Interviewer: What surface does this minibinder cover on its target, a glycoside hydrolase family 16 protein from Phanerochaete carnosa?

Designer: Its two helices lie across a patch of strands and neighboring loops. Nothing here has been assayed, so the structures and all effects on binding are a model's predictions.

Interviewer: The target sequence is MSKSQEASGTVDTHETGNSWKGTFTVDDVEYLFSATMNPNVSAFTISDAKLHYNDTEDLTGSSVDYYGTVGKELNVTLENGVTITGSLEVGTAVYPETNIVGSGTWNARPAIVSLR

The starting binder is QALASLLNLQALVAAAEAILMRFRRRQRGRRGASARSRRFLRPFQQWLRQQRRQLRRQLRRQQRRQQ

Computed backbone of the complex, before any changes:
């Protein structure tokens, strides 16, 4: 039986709205998902984004495709089943709600386990 | 406005079709990811069908405006 996990983080767009980055902390590792976005939307920020995954090996890979929507909330589903969600900060909400697709790359910055 | 919306939807559907094609190629090469793949593929295909339907509706509206 698979186990669902949740992590908290942030999402920020580039100022042109054609790309975004999600940053999530799991234990003492920071996982970053840097992705394109089609179509472009006005720039936004999410201070309390949620990442849903089964295990940290899901937070790997390059050219990971996704689809979703962005409006008052971001809702993104990656090709391996990982989701990223959150409410856009007040004043940055995208209107109208827009269907989006794109691809991104995971990176990790392991901090603690390897210090031996 | 209407033409811009149509072009955006065409681009979205084209990008989504490319995603589906890449997903199917990866599935043939990777056997251990089947459960995770099912969580993505079915909802994605349903979503893409909806976008295709919407595209066809917008194309019909655009043609009527020109006729």
């Amino acid at each position: 039986m698979s186990k669902s996990q949740e992590a908290s983080g942030t999402v920020d767009t580039h100022e042109t709205g054609n790309s975004w980055k999600g940053t999530f902390t799991v234990d003492d590792v920071e996982y970053l998902f840097s992705a394109t976005m089609n179509p472009n939307v006005s720039a936004f920020t999410i201070s309390d984004a949620k990442l849903h995954y089964n295990d940290t090996e899901d937070l790997t890979g390059s050219s990971v495709d996704y689809y979703g929507t962005v409006g008052k909330e971001l809702n993104v589903t990656l090709e391996n089943g990982v989701t990223i969600t959150g409410s856009l900060e007040v004043g940055t909400a995208v209107y109208p709600e827009t269907n989006i697709v794109g691809s991104g790359t995971w990176n990790a910055r392991p901090a603690i386990v390897s210090l031996r | 406005q209407a033409l811009a919306s149509l072009l955006n939807l065409q681009a979205l559907v084209a990008a989504a079709e490319a995603i589906l094609m890449r997903f199917r190629r990866r599935q043939r090469g990777r056997r251990g990811a089947s459960a995770r793949s099912r969580r993505f593929l079915r909802p994605f295909q349903q979503w893409l069908r909806q976008q295709r339907r919407q595209l066809r509706r917008q194309l019909r509206r655009q043609q009527r405006r020109q006729q």

Each design is compared with the baseline, the best so far. Does R31G weaken the predicted interaction?

Designer: The binder's Arg31 sits in the loop between the helices, with no steady target contact. No, the interaction is essentially unaffected. Glycine makes no steady contact either, and although the binder's Ala15 now meets the target's Asn38, the baseline stays.

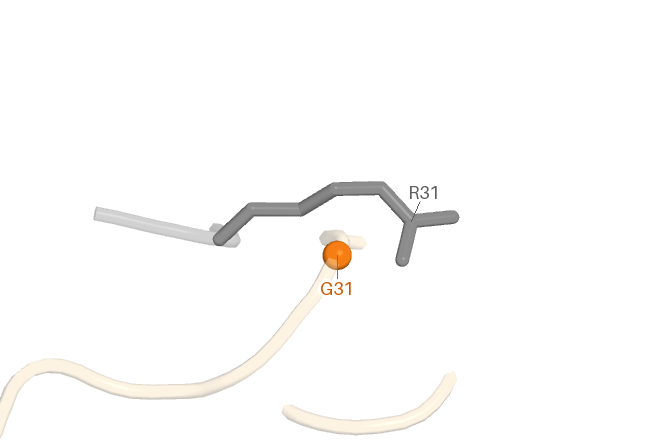
R31G, with the old binder laid onto the new pose and no target residue near enough to draw; close-ups show old side chains gray, new ones orange and target residues blue. Only one of the repeated predictions is pictured each time, with dashes for its possible hydrogen bonds; the discussion ignores those that don't recur across predictions.

Interviewer: True or false: relative to the baseline, Q51N would favor binding.

Designer: The binder's Gln51, in the second helix, hydrogen-bonds to the target's Asn99. True, predicted binding improves. Asparagine keeps that bond with a side chain one carbon shorter, which may leave less flexibility to lose on binding. The swap joins the baseline.

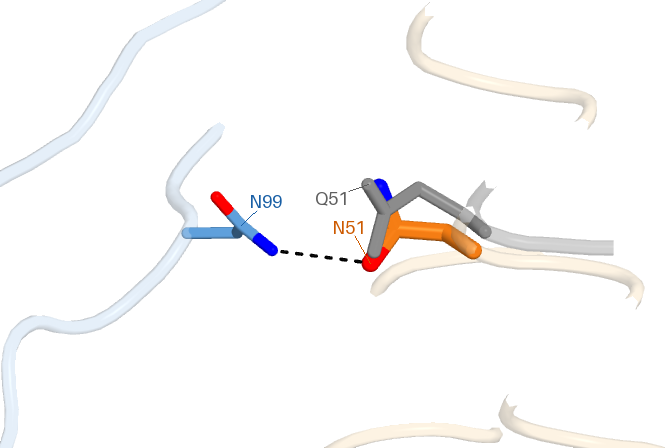
Q51N beside the target's Asn99.

Interviewer: Does F23L leave binding intact?

Designer: The binder's Phe23, in the first helix, rests against the target's Glu79. Yes, and predicted binding improves greatly. Leucine only grazes the target's Asp65 and Glu79, but the binder's Leu12, Ala15 and Ala16 gain contacts with the target's Pro39, Asn38 and Val101, respectively. The binder's Ile19 loses Val101, and its Arg26 loses a backbone hydrogen bond to the target's Ser63. Shedding the bulky ring probably lets the helix settle better. This swap is carried forward.

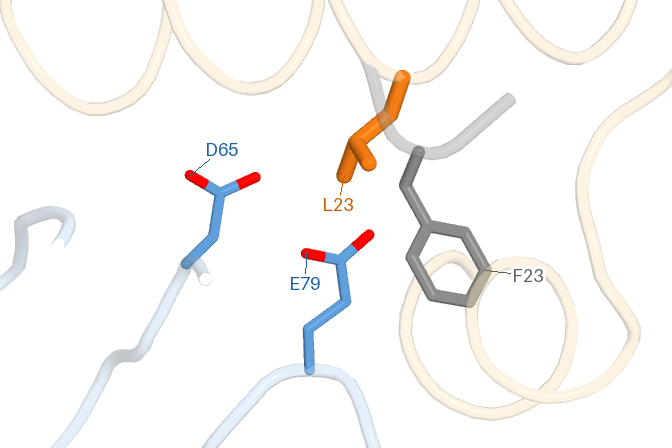
F23L with the target's Asp65 and Glu79.

Interviewer: Does Q58M weaken the interaction?

Designer: The binder's Gln58, far along the second helix, has no lasting contact with the target. No, the modelled interaction is about the same. Methionine finds no partner either, so its hydrophobic side chain seems to add nothing. The baseline stands.

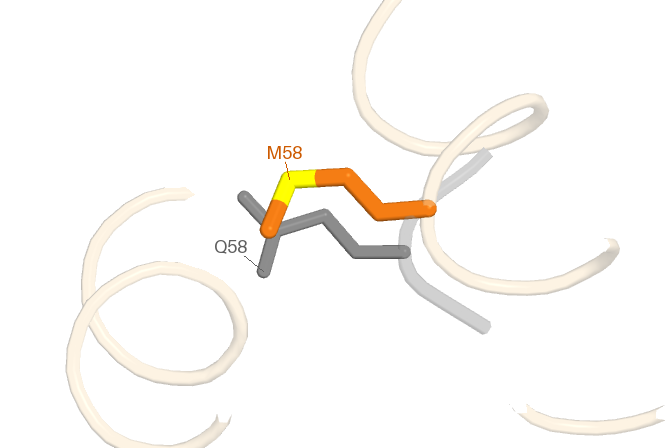
Q58M, with no target residue close enough to draw.

Interviewer: True or false: S37M+F44I would favor binding.

Designer: Both sit in the binder's second helix. Ser37 has no steady contact, while Phe44 lies against the target's Tyr67 and Val101. False; the pair is predicted to disfavor binding strongly, and is dropped. The model cannot place this binder with confidence. Losing the aromatic ring is a plausible cause, but neither swap can be blamed separately.

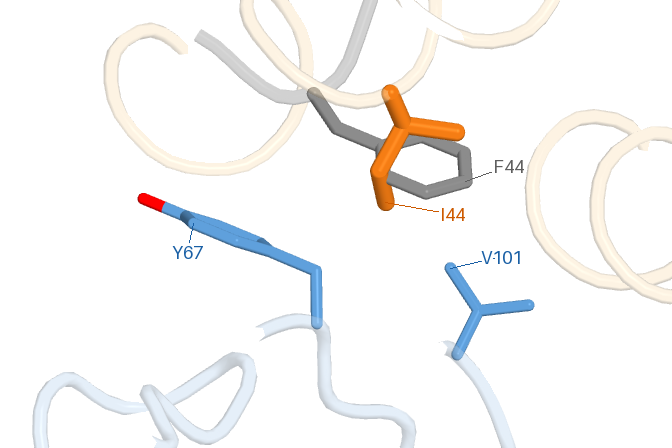
F44I with the target's Tyr67 and Val101.

Interviewer: Does R26L leave binding intact?

Designer: The binder's Arg26, late in the first helix, forms a salt bridge with the target's Glu79. Yes, predicted binding is essentially untouched. Leucine makes no steady contact, and the binder's Trp47 stops packing against the target's Asn99. The bridge may be worth little because water competes for both charges. The baseline keeps arginine.

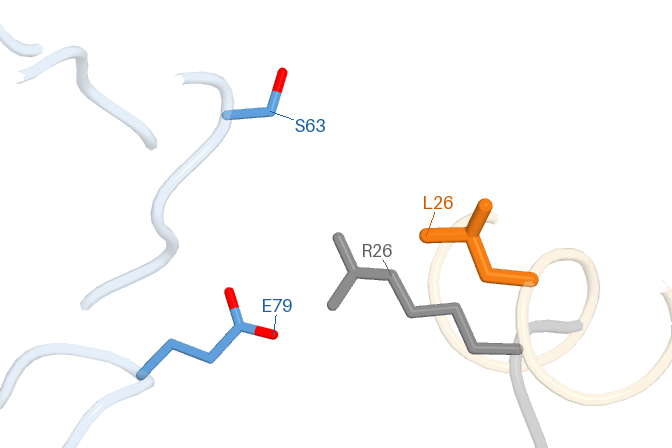
R26L with the target's Ser63 and Glu79.

Interviewer: Does L12F weaken the interaction?

Designer: The binder's Leu12, in the first helix, nestles among the target's Pro39, Asn99, Ile100 and Val101. Yes, it weakens the predicted interaction greatly. No reliable bound arrangement emerges, so there are no new contacts to read. A rigid ring may fit poorly where leucine sits, and leucine stays.

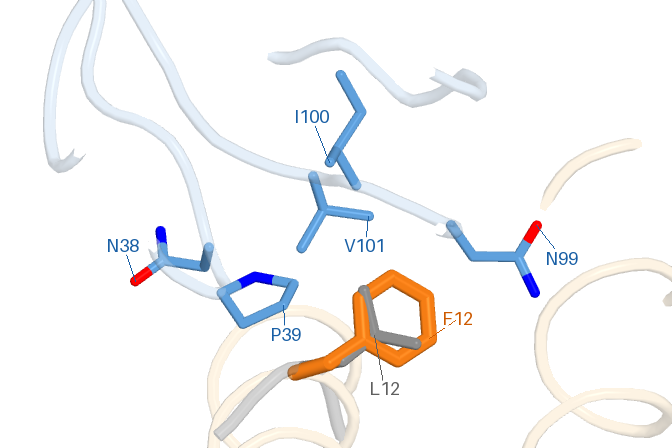
L12F with the target's Asn38, Pro39, Asn99, Ile100 and Val101.

Interviewer: True or false: R36A+P43N would favor binding.

Designer: In the binder's second helix, Arg36 leans on the target's Asn80, and Pro43 just brushes the target's Tyr67. True, computed binding improves, and both swaps enter the baseline. Ala36 only skims the target's Glu79 and Asn80, and Asn43 still just brushes Tyr67, so contacts don't explain the gain. Removing a proline could steady the helix, and alanine favors helices, but the credit belongs to the pair.

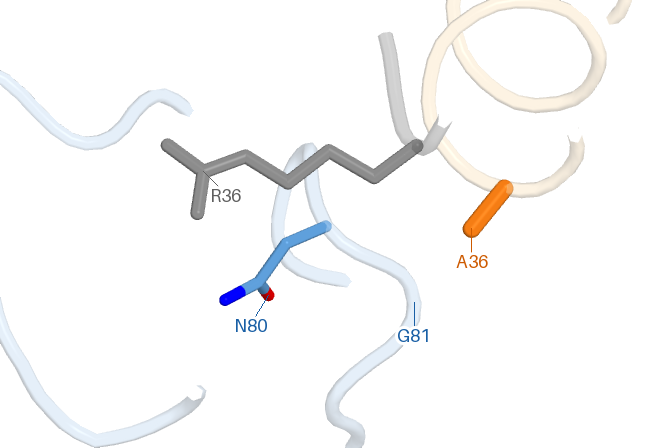
R36A near the target's Asn80 and Gly81, with the old binder laid onto the new pose.

Interviewer: Does I19H leave binding intact?

Designer: The binder's Ile19, midway along the first helix, touches the target's Asp65 and Gly102. No, it impairs predicted binding. Histidine keeps both contacts, hydrogen-bonds to Asp65 and reaches the target's Val101 and Ser103. The binder's Leu23 also meets Asp65, but its Arg22 loses a hydrogen bond to Ser103. Burying a polar ring may cost more than the added contacts repay, so isoleucine remains.

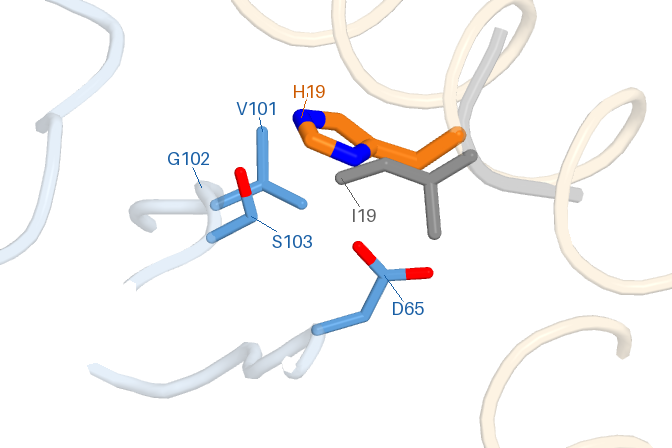
I19H with the target's Asp65, Val101, Gly102 and Ser103.

Interviewer: Does S5Q weaken the interaction?

Designer: The binder's Ser5, near the start of the first helix, has no steady partner. No, the predicted interaction hardly changes. Glutamine just reaches the target's Pro96, and the binder's Ala11 meets the target's Pro39. These contacts are probably too peripheral to matter, and the swap is left out.

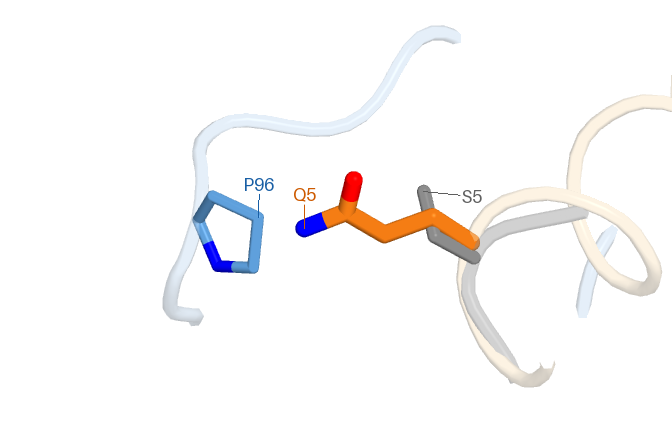
S5Q near the target's Pro96.

Interviewer: True or false: on the baseline that now includes R36A+P43N, L12F would favor binding.

Designer: The binder's Leu12 still sits against the target's Pro39, Asn99, Ile100 and Val101. False; it is predicted to disfavor binding strongly, and is rejected. This time there is a pose, with phenylalanine touching the same residues. The binder's Ile19, Arg26 and Trp47 even gain contacts with the target's Val101, Ser63 and Gly68, respectively. Those gains don't explain the loss, though they may mean the ring shifts the binder into a poorer fit.

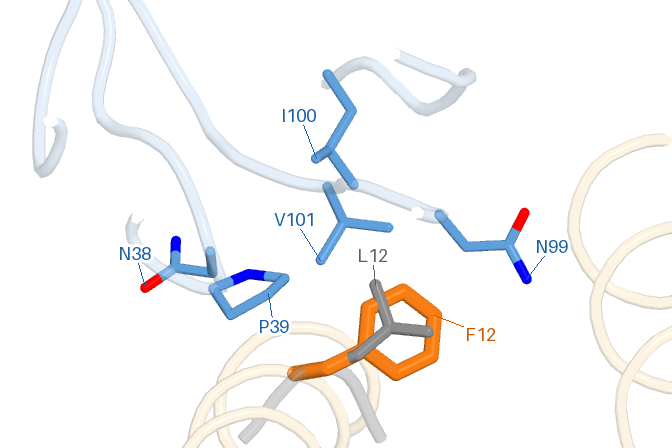
L12F among the target's Asn38, Pro39, Asn99, Ile100 and Val101.

Interviewer: Does A15L leave binding intact?

Designer: The binder's Ala15, one helical turn from Leu12, touches the target's Asn38. No, modelled binding suffers. Leucine keeps Asn38 and adds the target's Val101, but the binder's Leu12 loses the target's Pro39 and its Ala16 loses Val101. The larger side chain seems to prop its neighbors away from the surface, so alanine is kept.

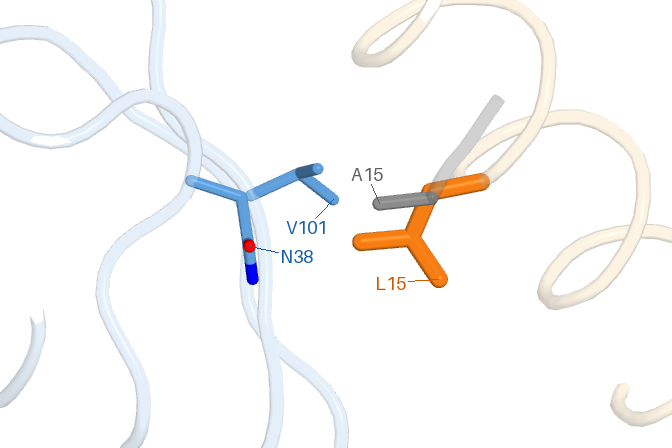
A15L with the target's Asn38 and Val101.

Interviewer: Does L12Y weaken the interaction?

Designer: This replaces the binder leucine that contacts the target's Pro39 and Asn99 through Val101. Yes, the predicted weakening is large. Tyrosine retains those partners. As with phenylalanine, the binder's Ile19 and Trp47 pick up the target's Val101 and Gly68, while here its Phe40 loses the target's Thr77. The shared outcome points to the ring more than the hydroxyl. The baseline is unchanged.

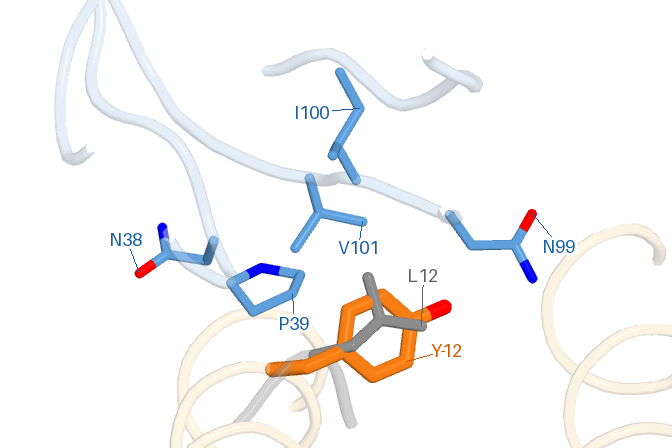
L12Y with the target's Asn38, Pro39, Asn99, Ile100 and Val101.

Interviewer: True or false: F44L would favor binding.

Designer: The binder's Phe44 spans the target's Tyr67 and Val101. False; it is expected to disfavor binding. Leucine touches only Tyr67. The binder's Ala36 and Asn43 move closer to the target's Asn80 and Tyr67, but its Phe40 loses the target's Thr77. The ring's reach appears to matter, which also fits the earlier design containing F44I. Phenylalanine stays.

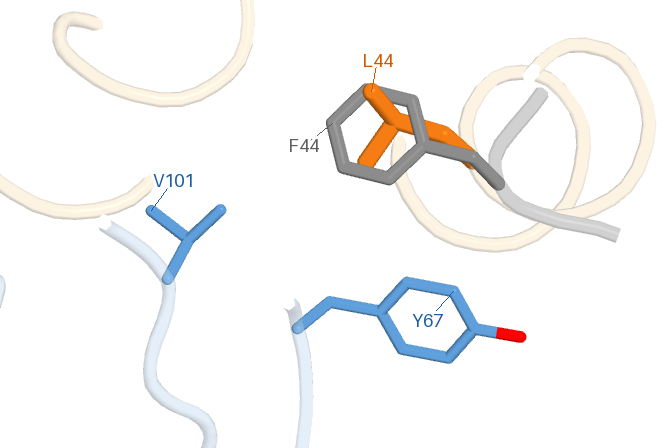
F44L with the target's Tyr67 and Val101.

Interviewer: Does N43K leave binding intact?

Designer: The binder's Asn43 makes only glancing contact with the target's Tyr67. Yes, computed binding is much the same. Lysine's contact is equally light, and the binder's Phe40 loses the target's Thr77. The position seems to tolerate either polar side chain, and the baseline retains asparagine.

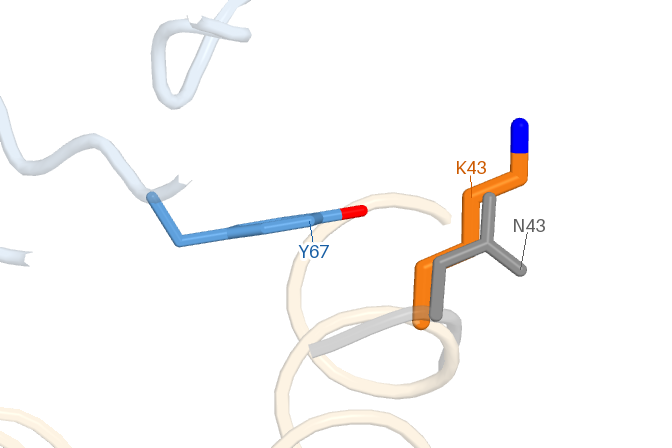
N43K beside the target's Tyr67.

Interviewer: Does A11Q weaken the interaction?

Designer: The binder's Ala11, in the first helix, skims the target's Asn38 and Pro39. No, the predicted interaction is essentially unaffected. Glutamine rests against Pro39, probably at an edge with room for extra length but little reward. The swap is not adopted.

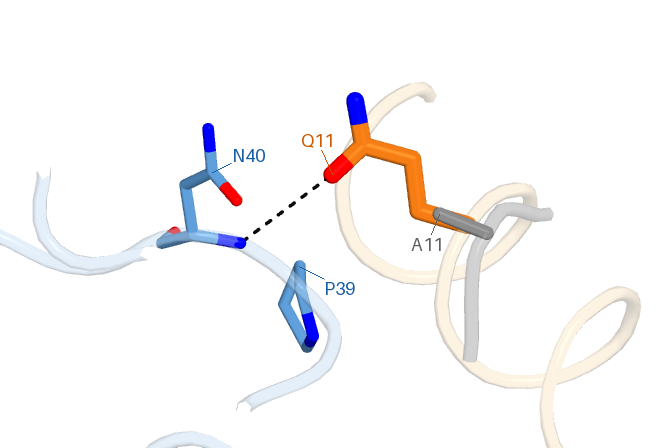
A11Q with the target's Pro39 and Asn40.

Interviewer: True or false: F40S would favor binding.

Designer: The binder's Phe40, in the second helix, contacts the target's Tyr66, Tyr67, Thr77, Leu78 and Glu79. False; predicted binding drops sharply, and the binder's placement becomes uncertain. Small, polar serine presumably cannot cover the surface that the ring buries. The swap is discarded.

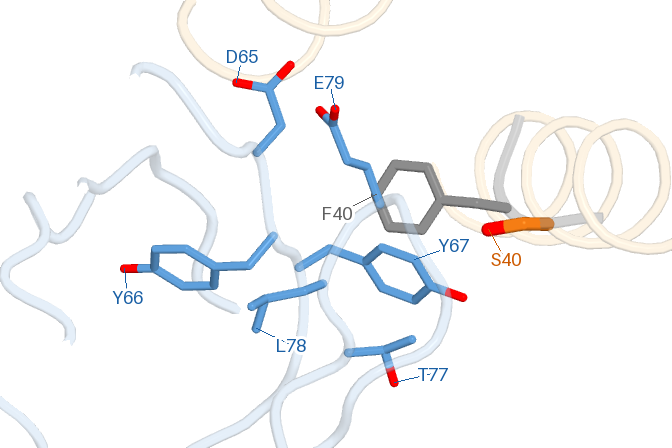
F40S with the target's Asp65, Tyr66, Tyr67, Thr77, Leu78 and Glu79.

Interviewer: Does L12M leave binding intact?

Designer: The binder's Leu12 again starts against the target's Pro39, Asn99, Ile100 and Val101. Yes, predicted binding is essentially untouched. Methionine keeps them all and adds the target's Asn38, while the binder's Phe40 loses the target's Thr77. A flexible hydrophobic chain can apparently adapt where rings cannot. With no clear gain, leucine stays.

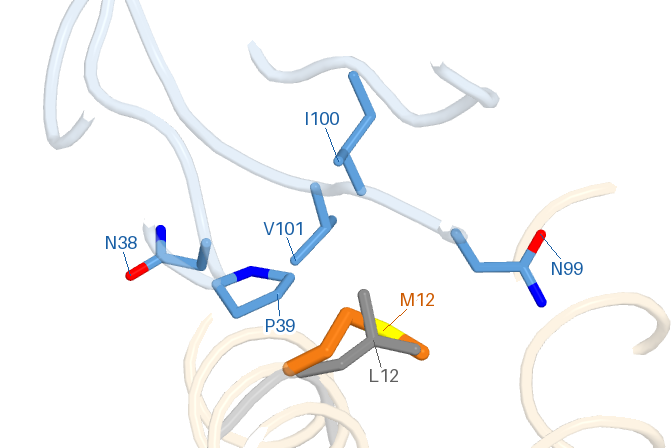
L12M with the target's Asn38, Pro39, Asn99, Ile100 and Val101.

Interviewer: Which design comes out best overall?

Designer: The one carrying F23L+R36A+P43N+Q51N. It is predicted to bind far better than the start, with a confidently modelled interface. Its sequence is QALASLLNLQALVAAAEAILMRLRRRQRGRRGASAASRRFLRNFQQWLRQNRRQLRRQLRRQQRRQQ

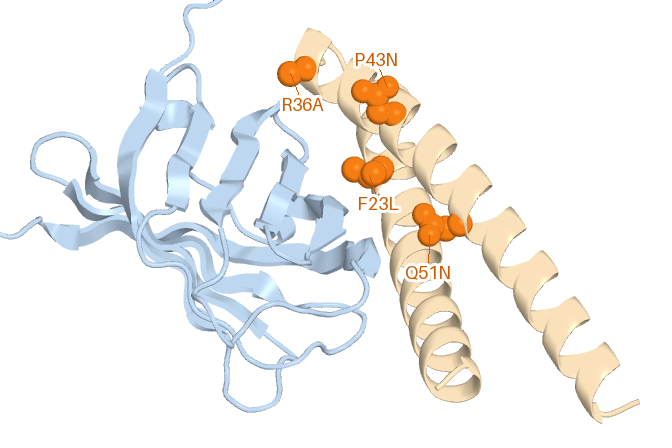
The final complex, with the target pale blue, the binder pale orange and side chains that differ from the start as orange spheres.

Interviewer: What does this target want from a binder?

Designer: The predictions favor close packing around the target's Tyr67 and Val101. On the binder's second helix, that means phenylalanine at 40 and 44, with asparagine at 51 bonding to the target's Asn99. The binder's Trp47 touches all three of those target residues, though no swap tests it. Alanine at 36 is favored together with asparagine at 43, where lysine also serves.

On the binder's first helix, they favor leucine or methionine at 12, small alanine at 15, isoleucine over histidine at 19, and leucine over phenylalanine at 23. Arg22 and Arg26 pair with the target's acidic residues, although Arg26 appears dispensable.

They argue against rings at 12, bulk at 15 and smaller side chains at 40 or 44. Extra contacts alone are a poor guide, since several designs add them and still lose predicted binding.